The target is a nucleotidyltransferase domain-containing protein from Clostridia. Its binding site runs along a helix and into the following loop and strand, mixing aromatic side chains with charged ones.

Target sequence: MSKVPEWKPSEDFIREYVRRVKEKEERLAARKKAALEKARAVAELLKKKYGAEKVMLYGSLAGWSRFHERSDIDIMVWGFKGDFWRMQVEVEETAFPFECSVVCEEAHNS

The binder is a nanobody, numbered sequentially along its chain, and starts as: EVQLLESGGGLVQPGGSLRLSCAASGFTFSDYAMSWVRQAPGKGPEWVSGITRLRGRTYYADSVKGRFTISRDNSKNTLYLQMNSLRAEDTAVYYCARGTLDADSSSDDYRGQGTLVTVSS

A model of the two together, with the target as the first chain:
């Protein structure tokens, strides 16, 4: 038998909680869609200007972990050719406002 | 209007340390990726290090990795290069640069006048 009264949230509390959860889900879905569009633009840049033979998403945007409000775009590239620093600057500009990490397999991962 | 002023160069012994500064004015410093480029006598320019604008990710040429550290202080509009374990081959004029040093772009790619670093016994 219980000797402690159960706490029950009010209808107003439940309604507000549900509304806030739904709004957060919508914001995250919109943010994920925008990040995918930027990732596509970065991949196109890497292929067309920097000779990339293969470009692959990884990390949270690729579903390896939870995508959240501060998640980055994580990209791995094979066959990169050209000026590494110019590429990093252009990637940052292309992916804005998202931070975008590009790892090059041919650029000695050290 | 846009100005980059390098300082901190000088004569240093091999194995020594030196800290370069680049004072920026005439633009919103925090909106730009920044880099260091050096040019040894009789040679072409060599990219040394870069730092991005959003989260300040740092990148280094293999020749300086582990010895040099790039940093920025957006509140002071200043870019830094800490150079440790200096070698004779690090002797060069060091330039800071805004964005990329792209010869095909004339509007947003600026560099300063440079500061001479001489590593010699």

At the outset, binder Ala33, Ser35, Trp47, Thr52 and Tyr59 gather around target Trp85. The CDR2 loop also reaches target Glu92 and Phe96, while CDR3 meets target Arg86. Each trial mutates the best design so far, called the parent sequence. All structures and changes in binding here are computed, not measured.

## Trial 1: Thr52Lys/Asp102Glu

Thr52 rests against target Trp85 and Glu92, and Asp102 forms a salt bridge with target Arg86. The prediction flags this pair as a possible no-op for affinity, so the parent sequence stays. Lys52 hydrogen-bonds to target Gln88 and Cys100, and Glu102 keeps the bridge, but polar contacts lost elsewhere in CDR2 may cancel the gains.

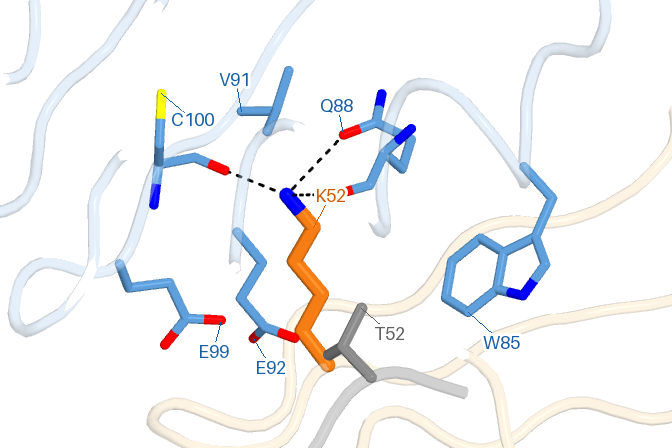
Thr52Lys near target Trp85, Gln88, Glu92 and Cys100, with the old side chain gray, the new one orange and target residues blue. Here and below, any dashes link polar atoms that lie close in one sampled model; only those that persist from model to model count as bonds in the text.

## Trial 2: Gly50Lys

Gly50 in CDR2 only grazes target Trp85. Following Gly50Lys, the binder is predicted to bind less tightly. No reliable pose emerges, but a long, charged side chain may not fit beside the tryptophan.

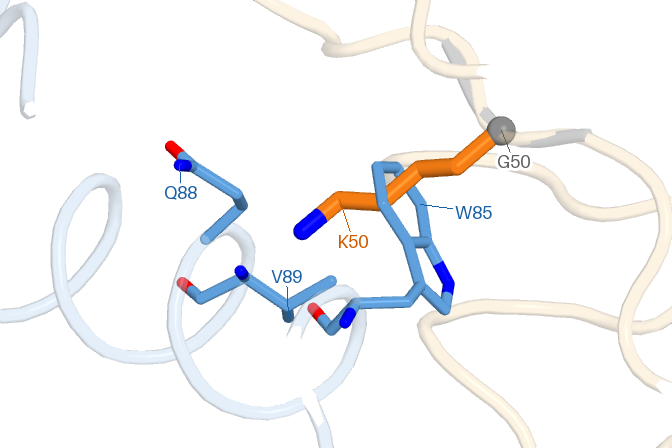
Gly50Lys laid onto the parent pose, near target Trp85, Gln88 and Val89.

## Trial 3: Ser35Gly/Leu101Arg

Ser35 in CDR1 touches target Trp85, while Leu101 in CDR3 has no consistent partner. The thing to know about this pair is that it greatly weakens the predicted interaction. With the binder's placement uncertain, contacts cannot say which mutation is responsible.

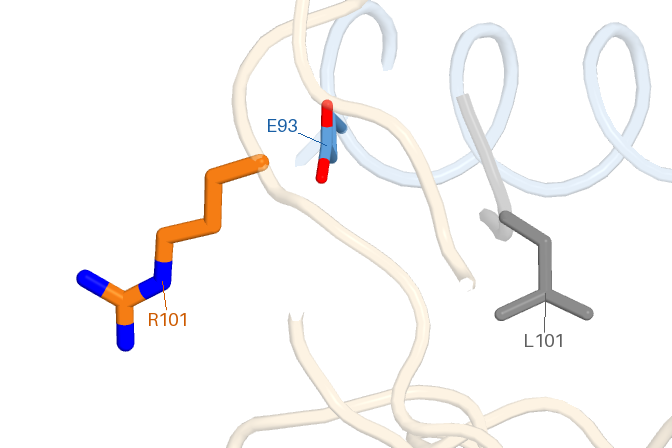
Leu101Arg laid onto the parent pose, near target Glu93.

## Trial 4: Arg53Trp/Thr100Trp

Arg53 in CDR2 contacts target Glu92 and Phe96, and Thr100 in CDR3 lies against target Arg86 and Val89. The computed flag here is a possible large affinity loss. The complex cannot be modelled reliably, perhaps because two bulky rings crowd the helix.

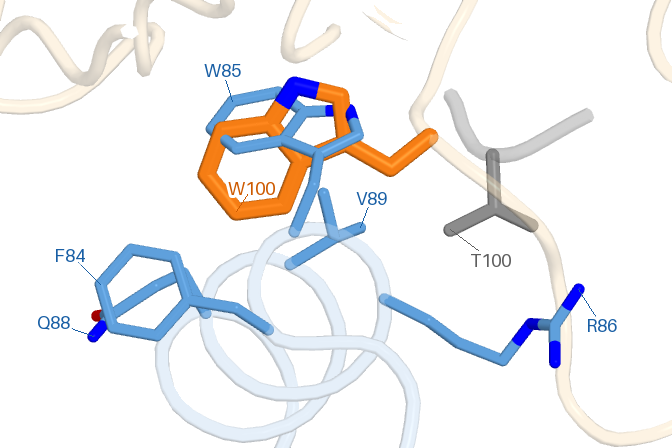
Thr100Trp laid onto the parent pose, near target Trp85, Arg86 and Val89.

## Trial 5: Arg55Lys/Asp102Gly

Arg55 in CDR2 hydrogen-bonds to the backbone of target Arg70, pairs with target Asp72 and touches target Glu99. Asp102 bridges to target Arg86. Following these mutations, the binder is expected to bind more tightly, and both enter the parent sequence.

The pose shifts. Lys55 lies against target Glu92 and Phe96 and hydrogen-bonds to the backbone of target Pro97, while Gly102 makes little contact. Thr52 gains a hydrogen bond to target Glu92, and Arg53 trades its old contacts for a salt bridge to target Glu93. CDR2 probably fits this acidic patch better, though neither mutation can take sole credit.

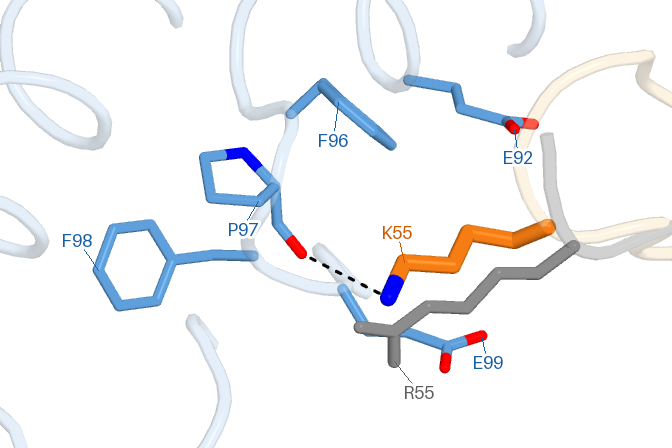
Arg55Lys near target Glu92, Phe96 and Pro97, with the old binder laid onto the new pose.

## Trial 6: Ile51Trp/Leu54Asn

In CDR2, Ile51 brushes target Trp85, and Leu54 covers target Glu92, Glu93 and Phe96. The main point is that this pair weakens the modelled interaction. Trp51 adds no real contact, and Asn54 hydrogen-bonds to target Glu92 but loses leucine's other partners. Lost nonpolar packing may be the cost, along with the salt bridge from Arg53.

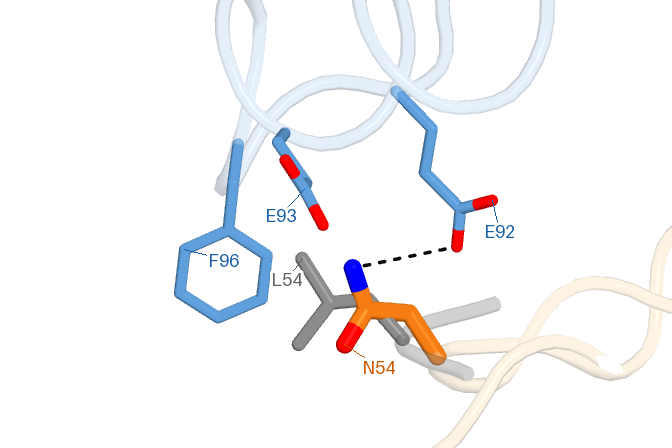
Leu54Asn beside target Glu92, Glu93 and Phe96.

## Trial 7: Leu54Asn/Leu101Tyr

Leu54 covers the same patch, and Leu101 now touches target Glu93. The prediction flags a possible affinity loss. The binder shifts, and neither new residue holds a steady contact. Two losses sharing Asn54 suggest that leucine matters there, without isolating it.

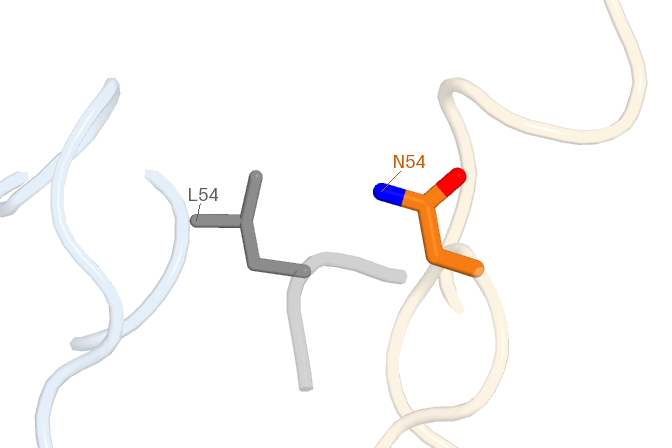
Leu54Asn with the old binder laid onto the new pose and no target residue close enough to draw.

## Trial 8: Arg53Trp/Tyr59Asp

Arg53 pairs with target Glu93. Tyr59 in CDR2 lies against target Phe84, Trp85 and Gln88, hydrogen-bonding to the last. Following these mutations, predicted binding is far weaker. There is no dependable pose, but removing both a salt bridge and an aromatic contact is a plausible cause.

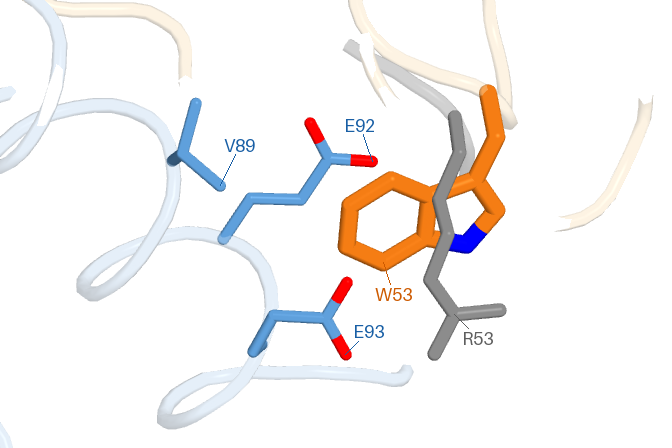
Arg53Trp laid onto the parent pose, near target Val89, Glu92 and Glu93.

## Trial 9: Leu54Val/Gly102Arg

Leu54 sits against target Glu92, Glu93 and Phe96, while Gly102 skims target Glu93. What matters is that this pair sharply weakens the computed interaction. The binding geometry is unresolved; valine may be too short, or arginine too large.

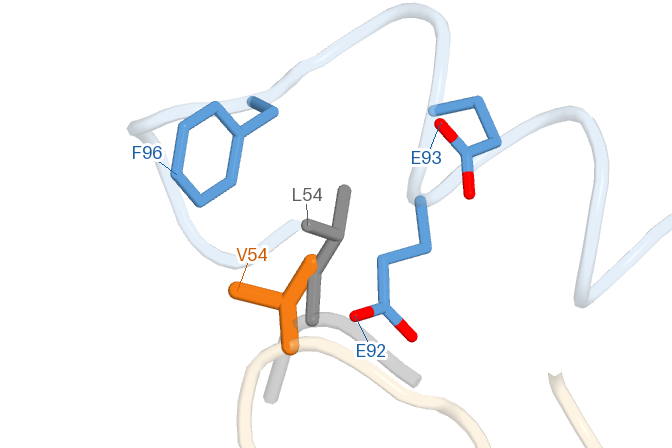
Leu54Val laid onto the parent pose, near target Glu92, Glu93 and Phe96.

## Trial 10: Ser35Asp

Ser35 sits against target Trp85. The flag on Ser35Asp is a possible large loss of predicted affinity. No trustworthy pose results, but burying a carboxylate beside the tryptophan would likely strip it of water without supplying a countercharge.

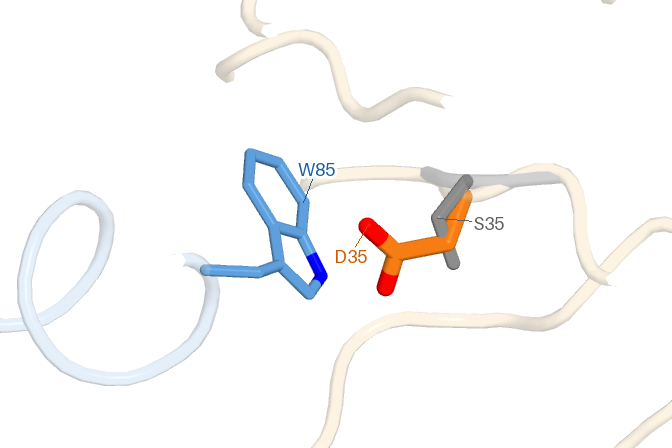
Ser35Asp laid onto the parent pose, beside target Trp85.

## Trial 11: Gly99Phe/Ser107Gln

Neither CDR3 residue has a steady target contact in the parent sequence. Following these mutations, the binder is predicted to bind more tightly, and both are carried forward. Phe99 settles against target Arg86 and Val89, and the backbone of binder Ala103 gains a hydrogen bond to target Lys49. Gln107 finds no partner, so the ring's packing is the likelier contributor, although it is not tested alone.

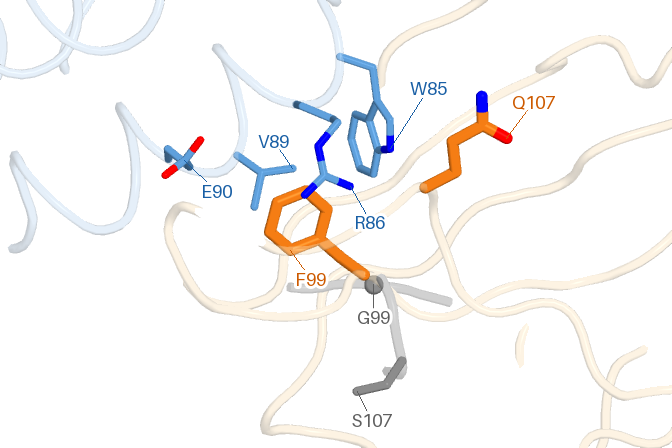
Gly99Phe/Ser107Gln with target Trp85, Arg86, Val89 and Glu90.

## Trial 12: Ser106Asp

Ser106 in CDR3 lightly touches target Arg86. The thing to know about Ser106Asp is that it leaves the predicted interaction about the same, and it is not kept. Asp106 lies near the like-charged target Asp83, which may offset any attraction to the arginine.

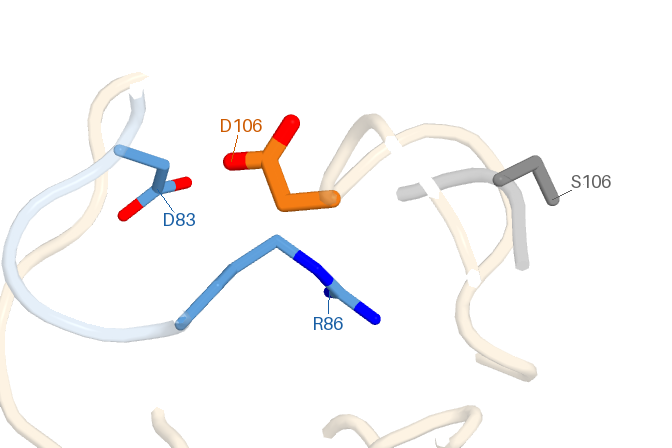
Ser106Asp near target Asp83 and Arg86, with the old binder laid onto the new pose.

## Trial 13: Tyr59Gln

Tyr59 leans on target Trp85 and hydrogen-bonds to target Gln88. The calculation flags a possible large affinity loss. Gln59 touches target Phe84 and Trp85 but loses target Gln88, suggesting that a flexible amide cannot replace tyrosine's rigid ring and hydroxyl.

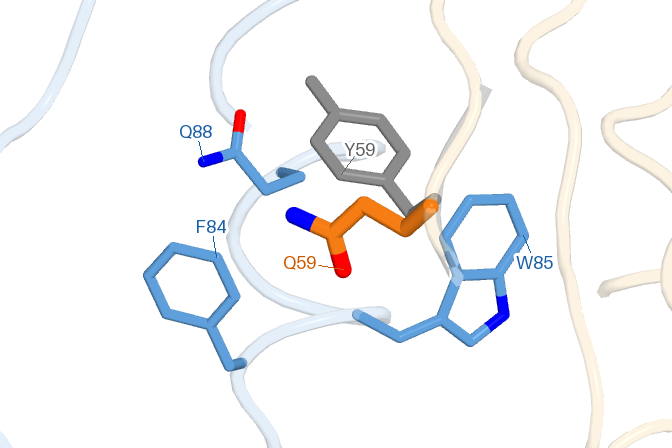
Tyr59Gln beside target Phe84, Trp85 and Gln88.

## Trial 14: Ala33Ile/Phe99Glu

Ala33 in CDR1 nestles against target Trp85 and Val89, and Phe99 against target Arg86 and Val89. Following this pair, the binder is expected to bind far less tightly. Ile33 reaches target Glu92 and binder Glu99 bridges to target Arg86, but the pose shifts and Thr52 loses its hydrogen bond. The new contacts apparently do not repay the disruption to CDR2.

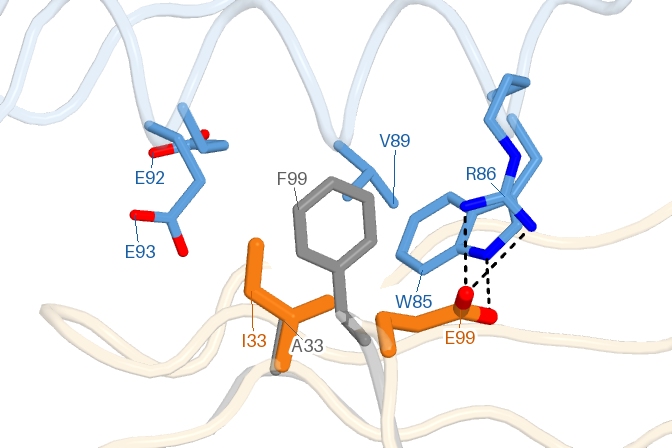
Ala33Ile/Phe99Glu near target Trp85, Arg86 and Val89, with the old binder laid onto the new pose.

## Trial 15: Ala33Leu/Lys55Tyr

Ala33 meets target Trp85 and Val89. Lys55 contacts target Glu92, Phe96 and Pro97 and now forms a salt bridge with target Glu99. The key point is that this pair greatly weakens the modelled interaction. Without a credible pose, contacts cannot divide the blame.

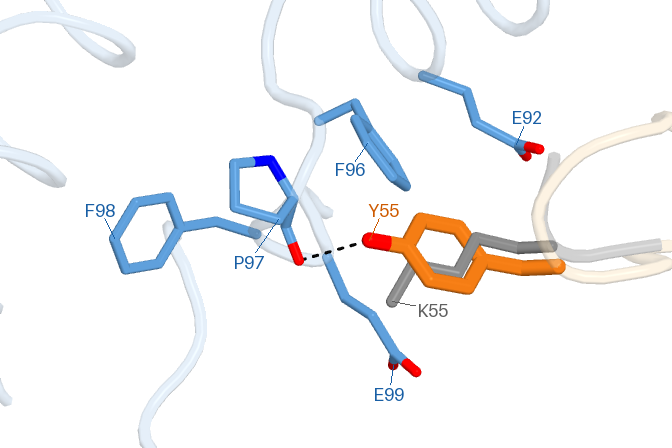
Lys55Tyr with target Glu92, Phe96, Pro97, Phe98 and Glu99.

## Trial 16: Ala33Val/Arg53Gly

Ala33 has the same neighbors, and Arg53 pairs with target Glu93. The predicted flag is a possible large affinity loss. The binder cannot be placed with confidence; crowding at position 33, the missing salt bridge or both could be responsible.

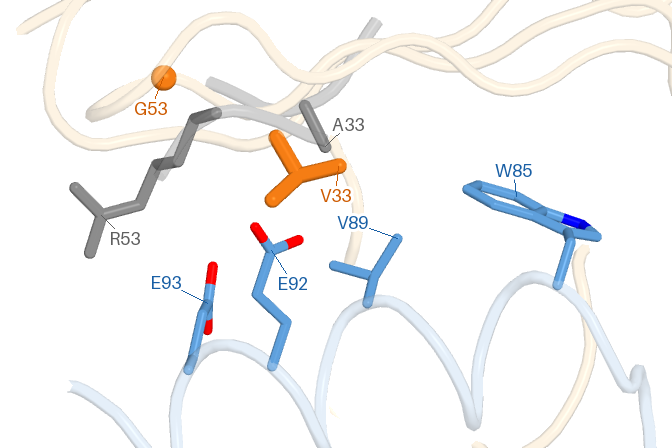
Ala33Val/Arg53Gly with target Trp85, Val89, Glu92 and Glu93.

## Trial 17: Lys55Tyr

Lys55 lies along target Glu92 and Phe96 and bridges to target Glu99. Following Lys55Tyr alone, the binder is predicted to bind more tightly, and the mutation is kept. Tyr55 gives up the salt bridge but retains the hydrogen bonds to target Glu92 and Pro97 and extends its packing to target Phe98 and Glu99. A broad ring seems to suit this loop, which points to Ala33Leu as the likely problem in trial 15.

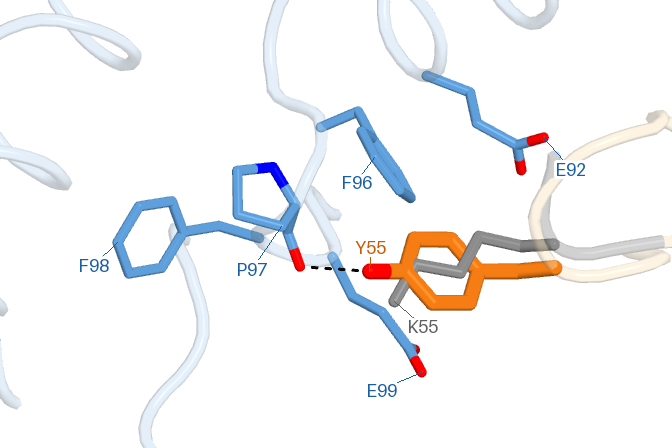
Lys55Tyr beside target Glu92, Phe96, Pro97, Phe98 and Glu99.

## What this target wants

The best design carries Arg55Tyr/Gly99Phe/Asp102Gly/Ser107Gln. Its modelled interface is confident, and its predicted binding is far better than the starting design's.

Final sequence: EVQLLESGGGLVQPGGSLRLSCAASGFTFSDYAMSWVRQAPGKGPEWVSGITRLYGRTYYADSVKGRFTISRDNSKNTLYLQMNSLRAEDTAVYYCARFTLGADSSQDDYRGQGTLVTVSS

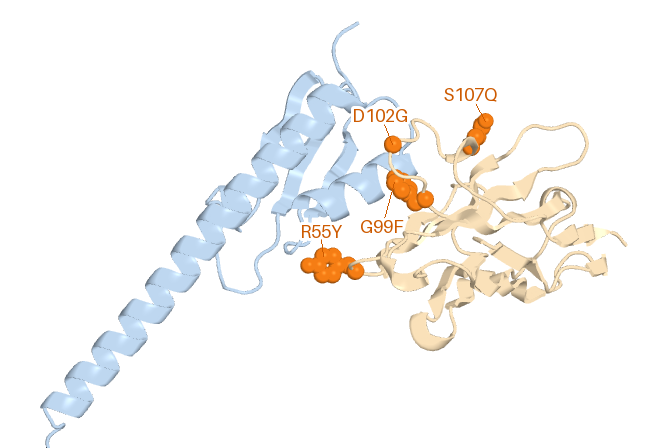
The final complex, with the target pale blue, the binder pale orange and side chains that differ from the start as orange spheres.

Around target Trp85, the predictions favor small, uncharged residues at binder positions 33 and 35, alongside Trp47 and a Tyr59 that hydrogen-bonds to target Gln88. In CDR2, they favor Thr52 bonding to target Glu92, Arg53 pairing with target Glu93, and Leu54 and an aromatic Tyr55 covering the region around target Phe96. In CDR3, they favor a ring at position 99 against target Arg86 and Val89.

The clearest things to avoid are lysine at binder position 50, aspartate at 35 and the loss of Tyr59. Enlarging Ala33 or replacing Arg53 or Leu54 also lowers predicted binding each time, although that evidence comes from paired mutations.